# Side-chain swaps in an antibody against a molybdopterin synthase subunit

The target was the sulfur carrier subunit of bacterial molybdopterin synthase, and the binder was an antibody Fv.

Target sequence: MATIRIPSTMRTLTRNQADVVIPGATVREVLANLDASYPGIGSKLLDERGAVRRYVNVFLNEDDIRALSELDTPVQDSDRLTLIPAMAGG

Starting design: VH: QVQLVQSGAEVKKPGASVKVSCKGSGYDFTIFYIHWVRQAPGQRLEWIGEISPKYGKPKYNQKFKGRVTLTVDISASTAYMELSSLRSEDTAVYYCARDDDSYALPIWGQGTLVTVSS VL: DVVMTQSPLSLPVTPGEPASISCRSSQSLLSSRNKNLLNWYLQKPGQSPQLLIYGASNRASGVPDRFSGSGSGTDFTLKISRVEAEDVGVYYCMQSLQTPYTFGQGTKVEIK

Folding the sequences together gives this model.
């Protein structure tokens, strides 16, 4: 179980919750379970190939998962995910 | 405007190396990957590799057997492709391109002709 | 590697007439998100490739509506409803489902 911080721009998709608790052993599983629990949020987070969208950052605790193993990054019960929209290029 | 501007044409001998630059402007250089694609005369386009500018993590087409090195200088908003142990069949126009979330390559540099001749 | 096969390889056209280009992949280009990761480019003489269509059927910004893409899985088509003189060049399909990204052989469209 990991705690996920939902950005304000996506909170209508999570019934106005700023934090949600979602199971999963990897970031991939956590985001898949998040989308299953809150339909529609996956399309905001994942691109057409199922990777995290370029203009969305996912932090595992203090680290951007792009510096780790991306969606295969292991997640532990005390971990916190933070979803941060980034400005898209051009 | 979003654009990628590449370094000028190069003429090299077999066995040498070449380093092509690709300067991005008009967008946050760290958000999108830079891809490298080449086109030999009369041949199809061929993907060489990609690099994440923010984290400097390259991925390569195995065809190039470790002869290619992709790097980035974030402070200069510039990506580099170095191809070593050049052969005559490496004569091609080398392009850089920027991706997006659709995994298309919407933005291309002007191309850099690399000629390898004895 | 995913093999991309285009037909025809040469397509002489009369201005004002339609054109159609086929692209076939050696495996399905449908992602786990049910999106077809197939793209079309035009390379005009002496120029860099220009994105026309992404995701099999979506026109890129600034691309005229005479260009349309269709297809799914392994079979894709680019259509030009009325060819104009400025449409001459080589058209390429590209799959971006998996690395290495791979291109078709190209279809040279020219005015006859």
């Amino acid at each position: 179980m990991a705690t996920i911080r939902i950005p304000s721009t996506m909170r209508t998709l999570t019934r106005n919750q700023a934090d949600v608790v979602i199971p999963g052993a990897t970031v991939r599983e956590v985001l898949a379970n998040l989308d299953a629990s809150y339909p529609g949020i996956g399309s905001k987070l994942l691109d057409e190939r199922g990777a995290v969208r370029r203009y969305v950052n996912v932090f595992l605790n203090e680290d951007d998962i792009r510096a780790l193993s991306e969606l295969d990054t292991p997640v532990q019960d005390s971990d916190r995910l933070t979803l941060i929209p980034a400005m898209a290029g051009g | 405007q979003v654009q990628l501007v590449q370094s000028g044409a190069e003429v090299k001998k077999p066995g040498a190396s070449v380093k092509v630059s690709c300067k991005g402007s008009g967008y946050d250089f760290t958000i999108f990957y830079i891809h490298w694609v080449r086109q030999a005369p009369g041949q199809r386009l061929e993907w060489i590799g990609e690099i994440s500018p923010k984290y400097g993590k390259p991925k390569y087409n195995q065809k190039f057997k470790g002869r290619v090195t992709l790097t980035v200088d974030i402070s200069a908003s510039t990506a580099y492709m170095e191809l070593s142990s050049l052969r005559s069949e490496d004569t091609a126009v080398y392009y850089c391109a920027r991706d997006d979330d659709s995994y298309a390559l919407p933005i291309w540099g002007q191309g850099t002709l690399v000629t390898v001749s004895s | 590697d995913v093999v991309m096969t285009q037909s025809p390889l040469s397509l002489p056209v009369t201005p004002g007439e339609p054109a159609s280009i086929s692209c076939r992949s050696s495996q399905s280009l449908l992602s786990s998100r049910n999106k077809n990761l197939l793209n079309w480019y035009l390379q005009k003489p002496g120029q860099s490739p220009q994105l026309l269509i992404y995701g099999a059927s979506n026109r890129a910004s600034g691309v005229p509506d005479r260009f349309s893409g269709s297809g799914s899985g392994t079979d894709f088509t680019l259509k030009i409803s009325r060819v104009e003189a400025e449409d001459v060049g080589v058209y390429y399909c590209m799959q971006s489902l998996q690395t290495p990204y791979t291109f078709g052989q190209g279809t040279k469209v020219e005015i006859k």

The site centered on a charged target loop containing D47, E48, R49, R53 and R54, with a second patch around D64 and R66. Antibody residues are labeled VH or VL and numbered sequentially along each chain. Every structure and binding change described here was computed rather than measured.

## 1. VH position 99

The first variant swapped D to F at position 99 of VH, in CDR-H3, where the aspartate formed a salt bridge with target R54. The calculation disfavored it, and the starting design remained the baseline, the best design so far. No reliable binding arrangement emerged. Replacing the arginine's charge partner with a bulky, nonpolar ring was the likely cause.

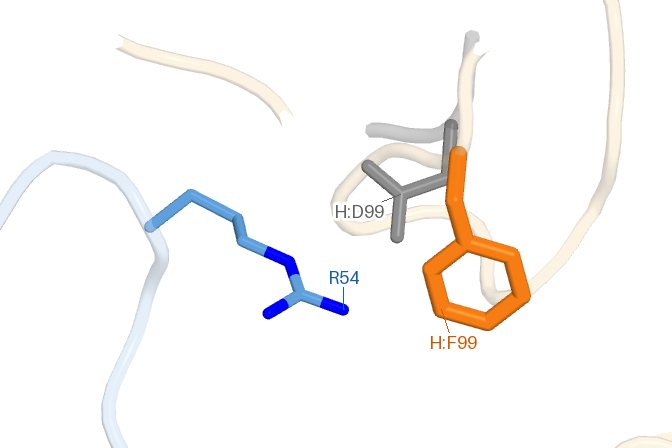
D to F at VH position 99, with the old side chain in gray, the new one in orange and target R54 in blue. Throughout, dashed lines are the polar contacts of just the one model drawn; the text goes by what most predictions agree on, which may be fewer bonds.

## 2. VH positions 98 and 103

This variant combined R to D at position 98 with Y to A at position 103, both in VH. VH R98 had no steady target contact, while VH Y103 hydrogen-bonded to target D47 and lay against D47 and R49.

Computed binding went down, and neither swap was kept. The complex could not be modeled with confidence. Alanine probably could not replace the ring's contacts, though the charge reversal may also have disturbed CDR-H3.

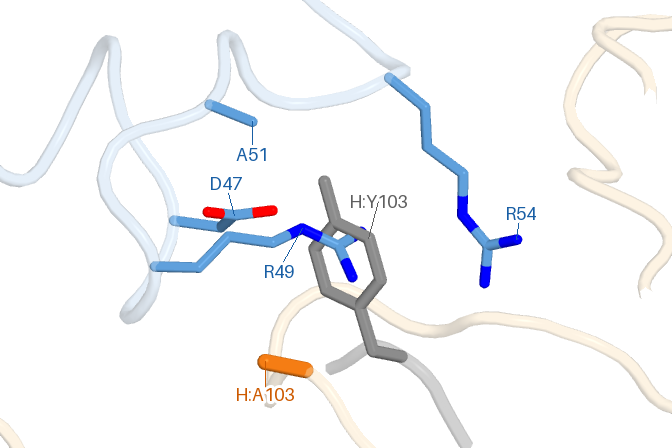
Y to A at VH position 103, with target D47, R49, A51 and R54.

## 3. VL position 33

In CDR-L1, R to N at position 33 of VL shortened a side chain that rested on target E48 and G50. The variant came out behind in the prediction and was dropped. Its placement was uncertain, so lost reach or lost positive charge was only a tentative explanation.

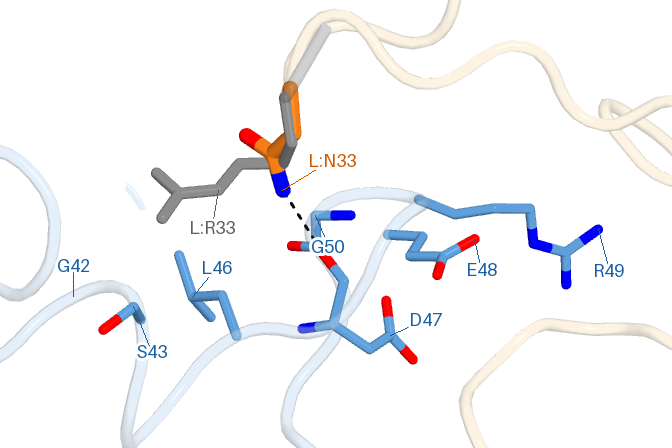
R to N at VL position 33, with target residues including E48 and G50.

## 4. VH positions 33 and 101

VH received Y to N at position 33 and D to E at position 101. VH Y33 leaned on target R54. VH D101 formed a salt bridge with target R53, hydrogen-bonded to the R54 backbone and touched both arginines, but sat near the like-charged target D47.

The calculation favored the pair, which became the baseline. VH N33 only grazed R54, while VH E101 kept the salt bridge and backbone bond without the close approach to D47. Elsewhere, VH K59 came near the like-charged target R49. The longer acid may have fitted better, but neither swap was tested alone.

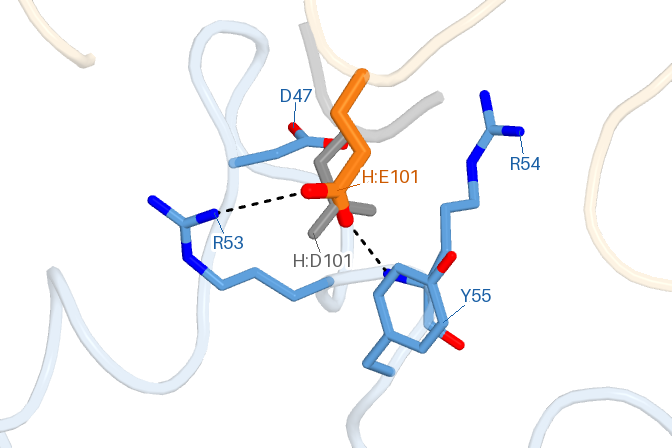
D to E at VH position 101, with target D47, R53, R54 and Y55.

## 5. VH position 101 and VL position 33

E to I at position 101 of VH accompanied R to Y at position 33 of VL. The glutamate had engaged target R53 and R54, and the arginine target E48 and G50.

Computed binding fell sharply, so the baseline stood. No dependable model of the complex resulted. Isoleucine could supply neither the salt bridge nor the side-chain hydrogen bond, a plausible cost, although the tyrosine may have shared the blame.

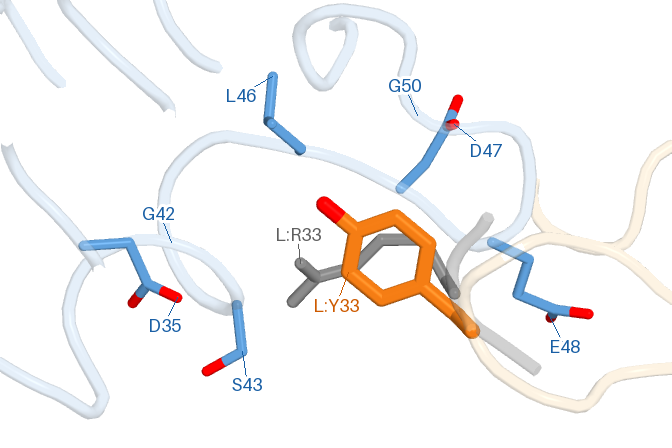
R to Y at VL position 33, with target residues including D35, E48 and G50.

## 6. VH position 52

In CDR-H2, S to M at position 52 of VH replaced a serine that made no consistent target contact. This variant came out far ahead in the prediction and became the baseline.

The methionine lay against target R66, and salt bridges appeared from VH K54 to target D64 and from VH K57 to target E70. Its long, flexible side chain probably filled space along the arginine and helped settle the loop on this patch.

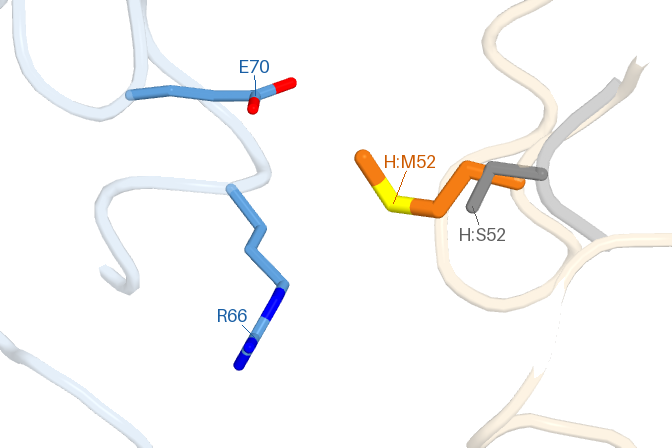
S to M at VH position 52, with target R66 and E70.

## 7. VH position 103

Next came Y to H at position 103 of VH, where tyrosine hydrogen-bonded to target D47 and contacted D47 and R49. The swap was expected to help and was carried forward.

Histidine hydrogen-bonded to both target residues and stayed against R49. VL S31 gained contact with R49 too, and a close approach between VH E101 and target D47, present in the previous baseline, disappeared. A compact ring able to donate and accept hydrogen bonds seemed to suit this mixed-charge spot.

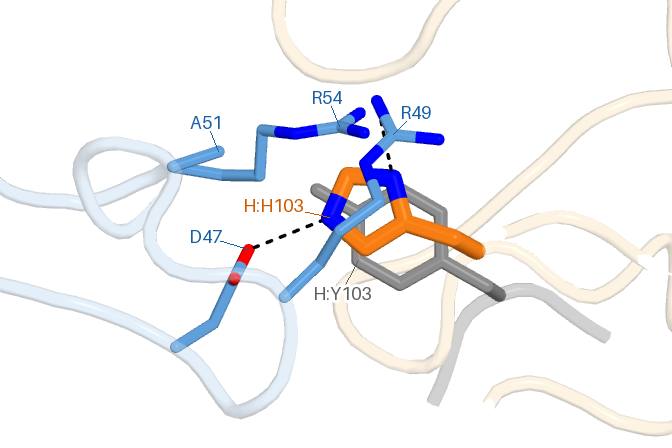
Y to H at VH position 103, with target D47, R49, A51 and R54.

## 8. VH position 31

In CDR-H1, I to M at position 31 of VH changed a residue that by now rested on target Y55. The calculation disfavored it, and isoleucine stayed.

Methionine reached target R54 as well as Y55, but VH F32 lost its contact with that tyrosine, and VH E101 again neared target D47. The disturbance to its neighbors apparently outweighed the added contact.

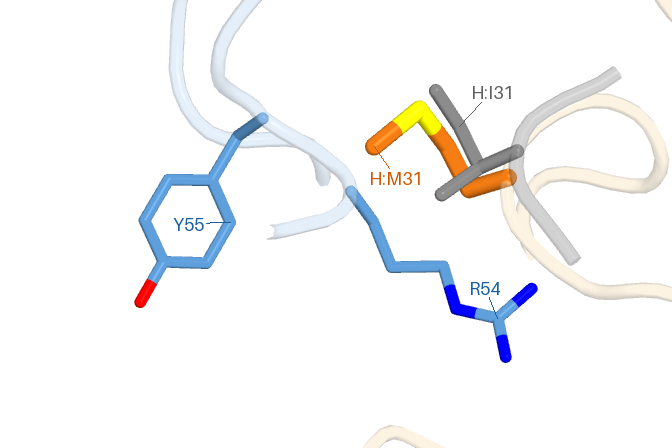
I to M at VH position 31, with target R54 and Y55.

## 9. VL position 97

In CDR-L3, L to E at position 97 of VL replaced a leucine that only brushed target R49. Computed binding was essentially unchanged, and the baseline was retained. Glutamate made equally slight contact and no salt bridge, suggesting that it was too peripheral for its charge to matter.

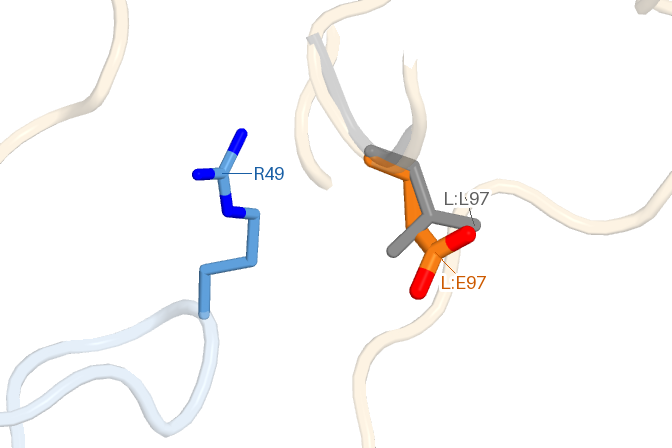
L to E at VL position 97, with target R49.

## 10. VH position 101

This variant swapped E to W at position 101 of VH. The glutamate lay against target R53 and R54, pairing with the charge of the first and the backbone of the second.

The swap was expected to hurt badly and was discarded. The antibody could not be placed reliably. Since both acids had been accommodated here, lost charge, excess bulk or both were the likely reasons.

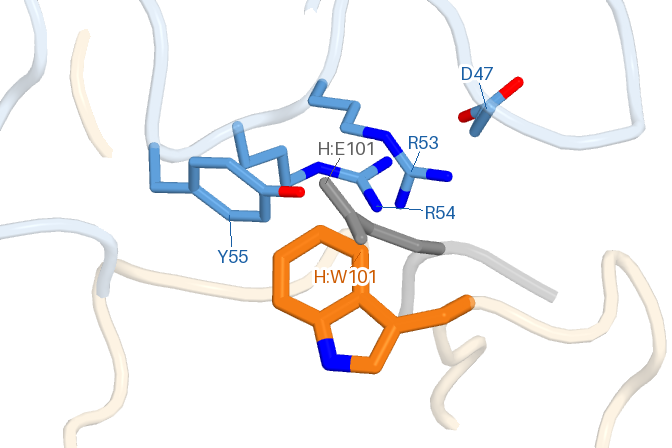
E to W at VH position 101, with target D47, R53, R54 and Y55.

## 11. VH position 54 and VL position 96

K to S at position 54 of VH was paired with S to D at position 96 of VL. VH K54 formed a salt bridge with target D64, and the VL S96 backbone hydrogen-bonded to target R49.

The variant came out far behind in the prediction and was dropped. VH S54 had no steady contact, while VL D96 merely kept the backbone bond. VL S31 lost its hold on target E48 and R49, as VL R33 and the VL L97 backbone picked up R49. Either the missing salt bridge or this rearrangement could have been responsible.

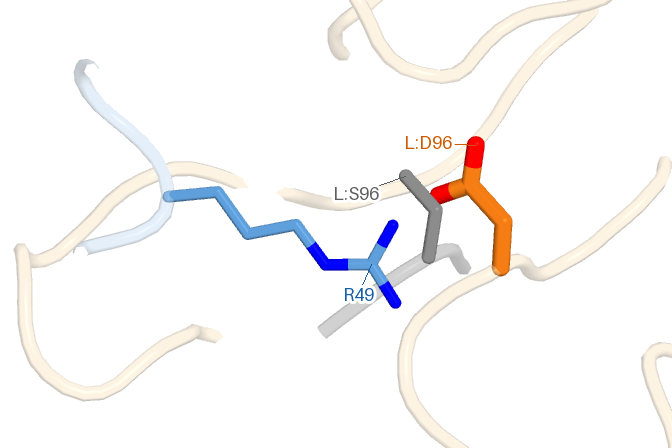
S to D at VL position 96, with target R49.

## 12. VH position 31 and VL position 33

Here I to V at position 31 of VH came with R to T at position 33 of VL. VH I31 touched target Y55. In this baseline, VL R33 formed a salt bridge with target D35 and stretched across L46, E48 and G50.

Computed binding went down, and neither swap was kept. Valine touched target R54 and Y55, while threonine held only target E48, through packing and a bond to its backbone. Losing the salt bridge probably mattered, though the swaps' effects could not be separated.

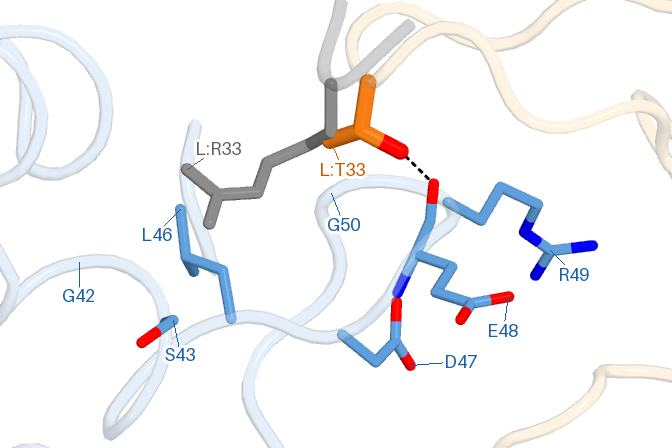
R to T at VL position 33, with target residues including L46, E48 and G50.

## 13. VL position 33

R to N at position 33 of VL was tried again, now with the arginine reaching target D35 and L46 as well as E48 and G50. The calculation disfavored it, leaving the baseline intact.

Asparagine touched target E48 and hydrogen-bonded to the backbone of D47 and E48, but the salt bridge was gone and VL S31 lost contact with target R49. The new bonds apparently could not replace arginine's length and charge.

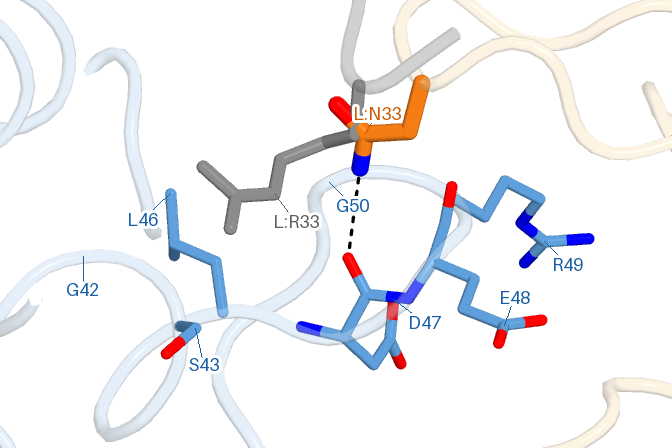
R to N at VL position 33, with target residues including L46, D47 and E48.

## 14. VH positions 32 and 57

VH received F to Y at position 32 and K to L at position 57. VH F32 lay against target R54 and Y55. VH K57 hydrogen-bonded to the backbone of target R66 and L68 and formed a salt bridge with E70.

The pair was expected to hurt and was set aside. VH Y32 retained only target R54, and VH L57 just skimmed target R66 and A67. Leucine's inability to make lysine's polar contacts was a likely cost, possibly compounded by the lost aromatic contact.

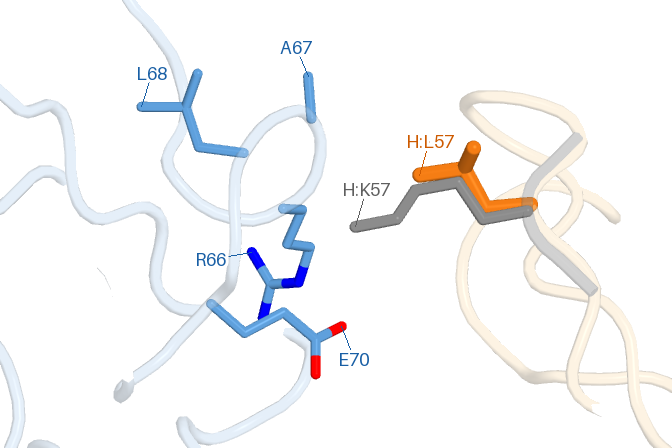
K to L at VH position 57, with target R66, A67, L68 and E70.

## 15. VH position 32 and VL position 37

F to Q at position 32 of VH was combined with L to E at position 37 of VL. The phenylalanine had covered target R54 and Y55, and the leucine rested on target R49.

Computed binding dropped steeply, and the baseline stood. VH Q32 hydrogen-bonded to target R54 and VL E37 formed a salt bridge with target R49, which VL S31 no longer touched. Taken together, these polar bonds probably failed to repay the loss of nonpolar packing and the cost of shedding water.

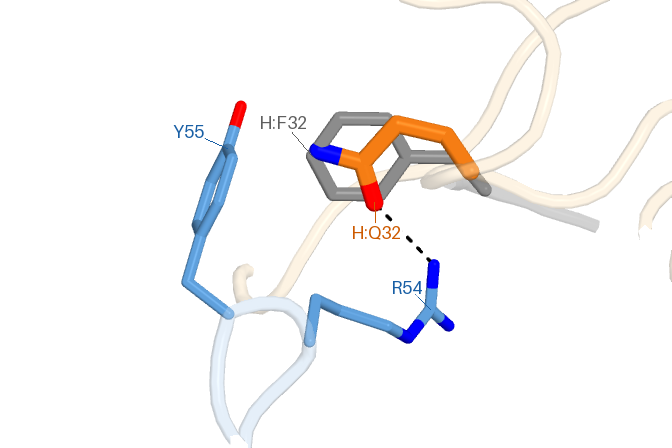
F to Q at VH position 32, with target R54 and Y55.

## The resulting design

The best design was variant 7, far ahead of the start in the prediction. Its VH carried Y to N at position 33, S to M at position 52, D to E at position 101 and Y to H at position 103. VL was unchanged.

Final design: VH: QVQLVQSGAEVKKPGASVKVSCKGSGYDFTIFNIHWVRQAPGQRLEWIGEIMPKYGKPKYNQKFKGRVTLTVDISASTAYMELSSLRSEDTAVYYCARDDESHALPIWGQGTLVTVSS VL: DVVMTQSPLSLPVTPGEPASISCRSSQSLLSSRNKNLLNWYLQKPGQSPQLLIYGASNRASGVPDRFSGSGSGTDFTLKISRVEAEDVGVYYCMQSLQTPYTFGQGTKVEIK

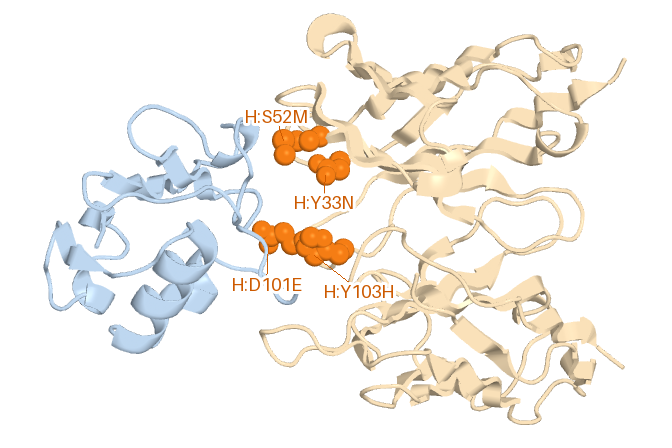
The final complex, with the target in pale blue, the binder in pale orange and the side chains that differ from the start as orange spheres.

## What the target wanted from a binder

The predictions favored acids at VH 99 and 101, facing target R54 and R53, and histidine at VH 103 to link target D47 and R49. At the second patch, they favored methionine at VH 52 against target R66 and E70. Lysines at VH 54 and 57 paired with target D64 and E70, though each was changed only alongside another swap. At VL 33, they preferred arginine, long enough to reach target D35.

Despite the site's charge, they also favored keeping nonpolar side chains: VH I31 and, on evidence from paired swaps, VH F32 and VL L37. The changes to avoid were bulky hydrophobic replacements for the CDR-H3 acids, shorter neutral residues in place of the salt-bridging bases, and new polar bonds gained at the expense of existing packing.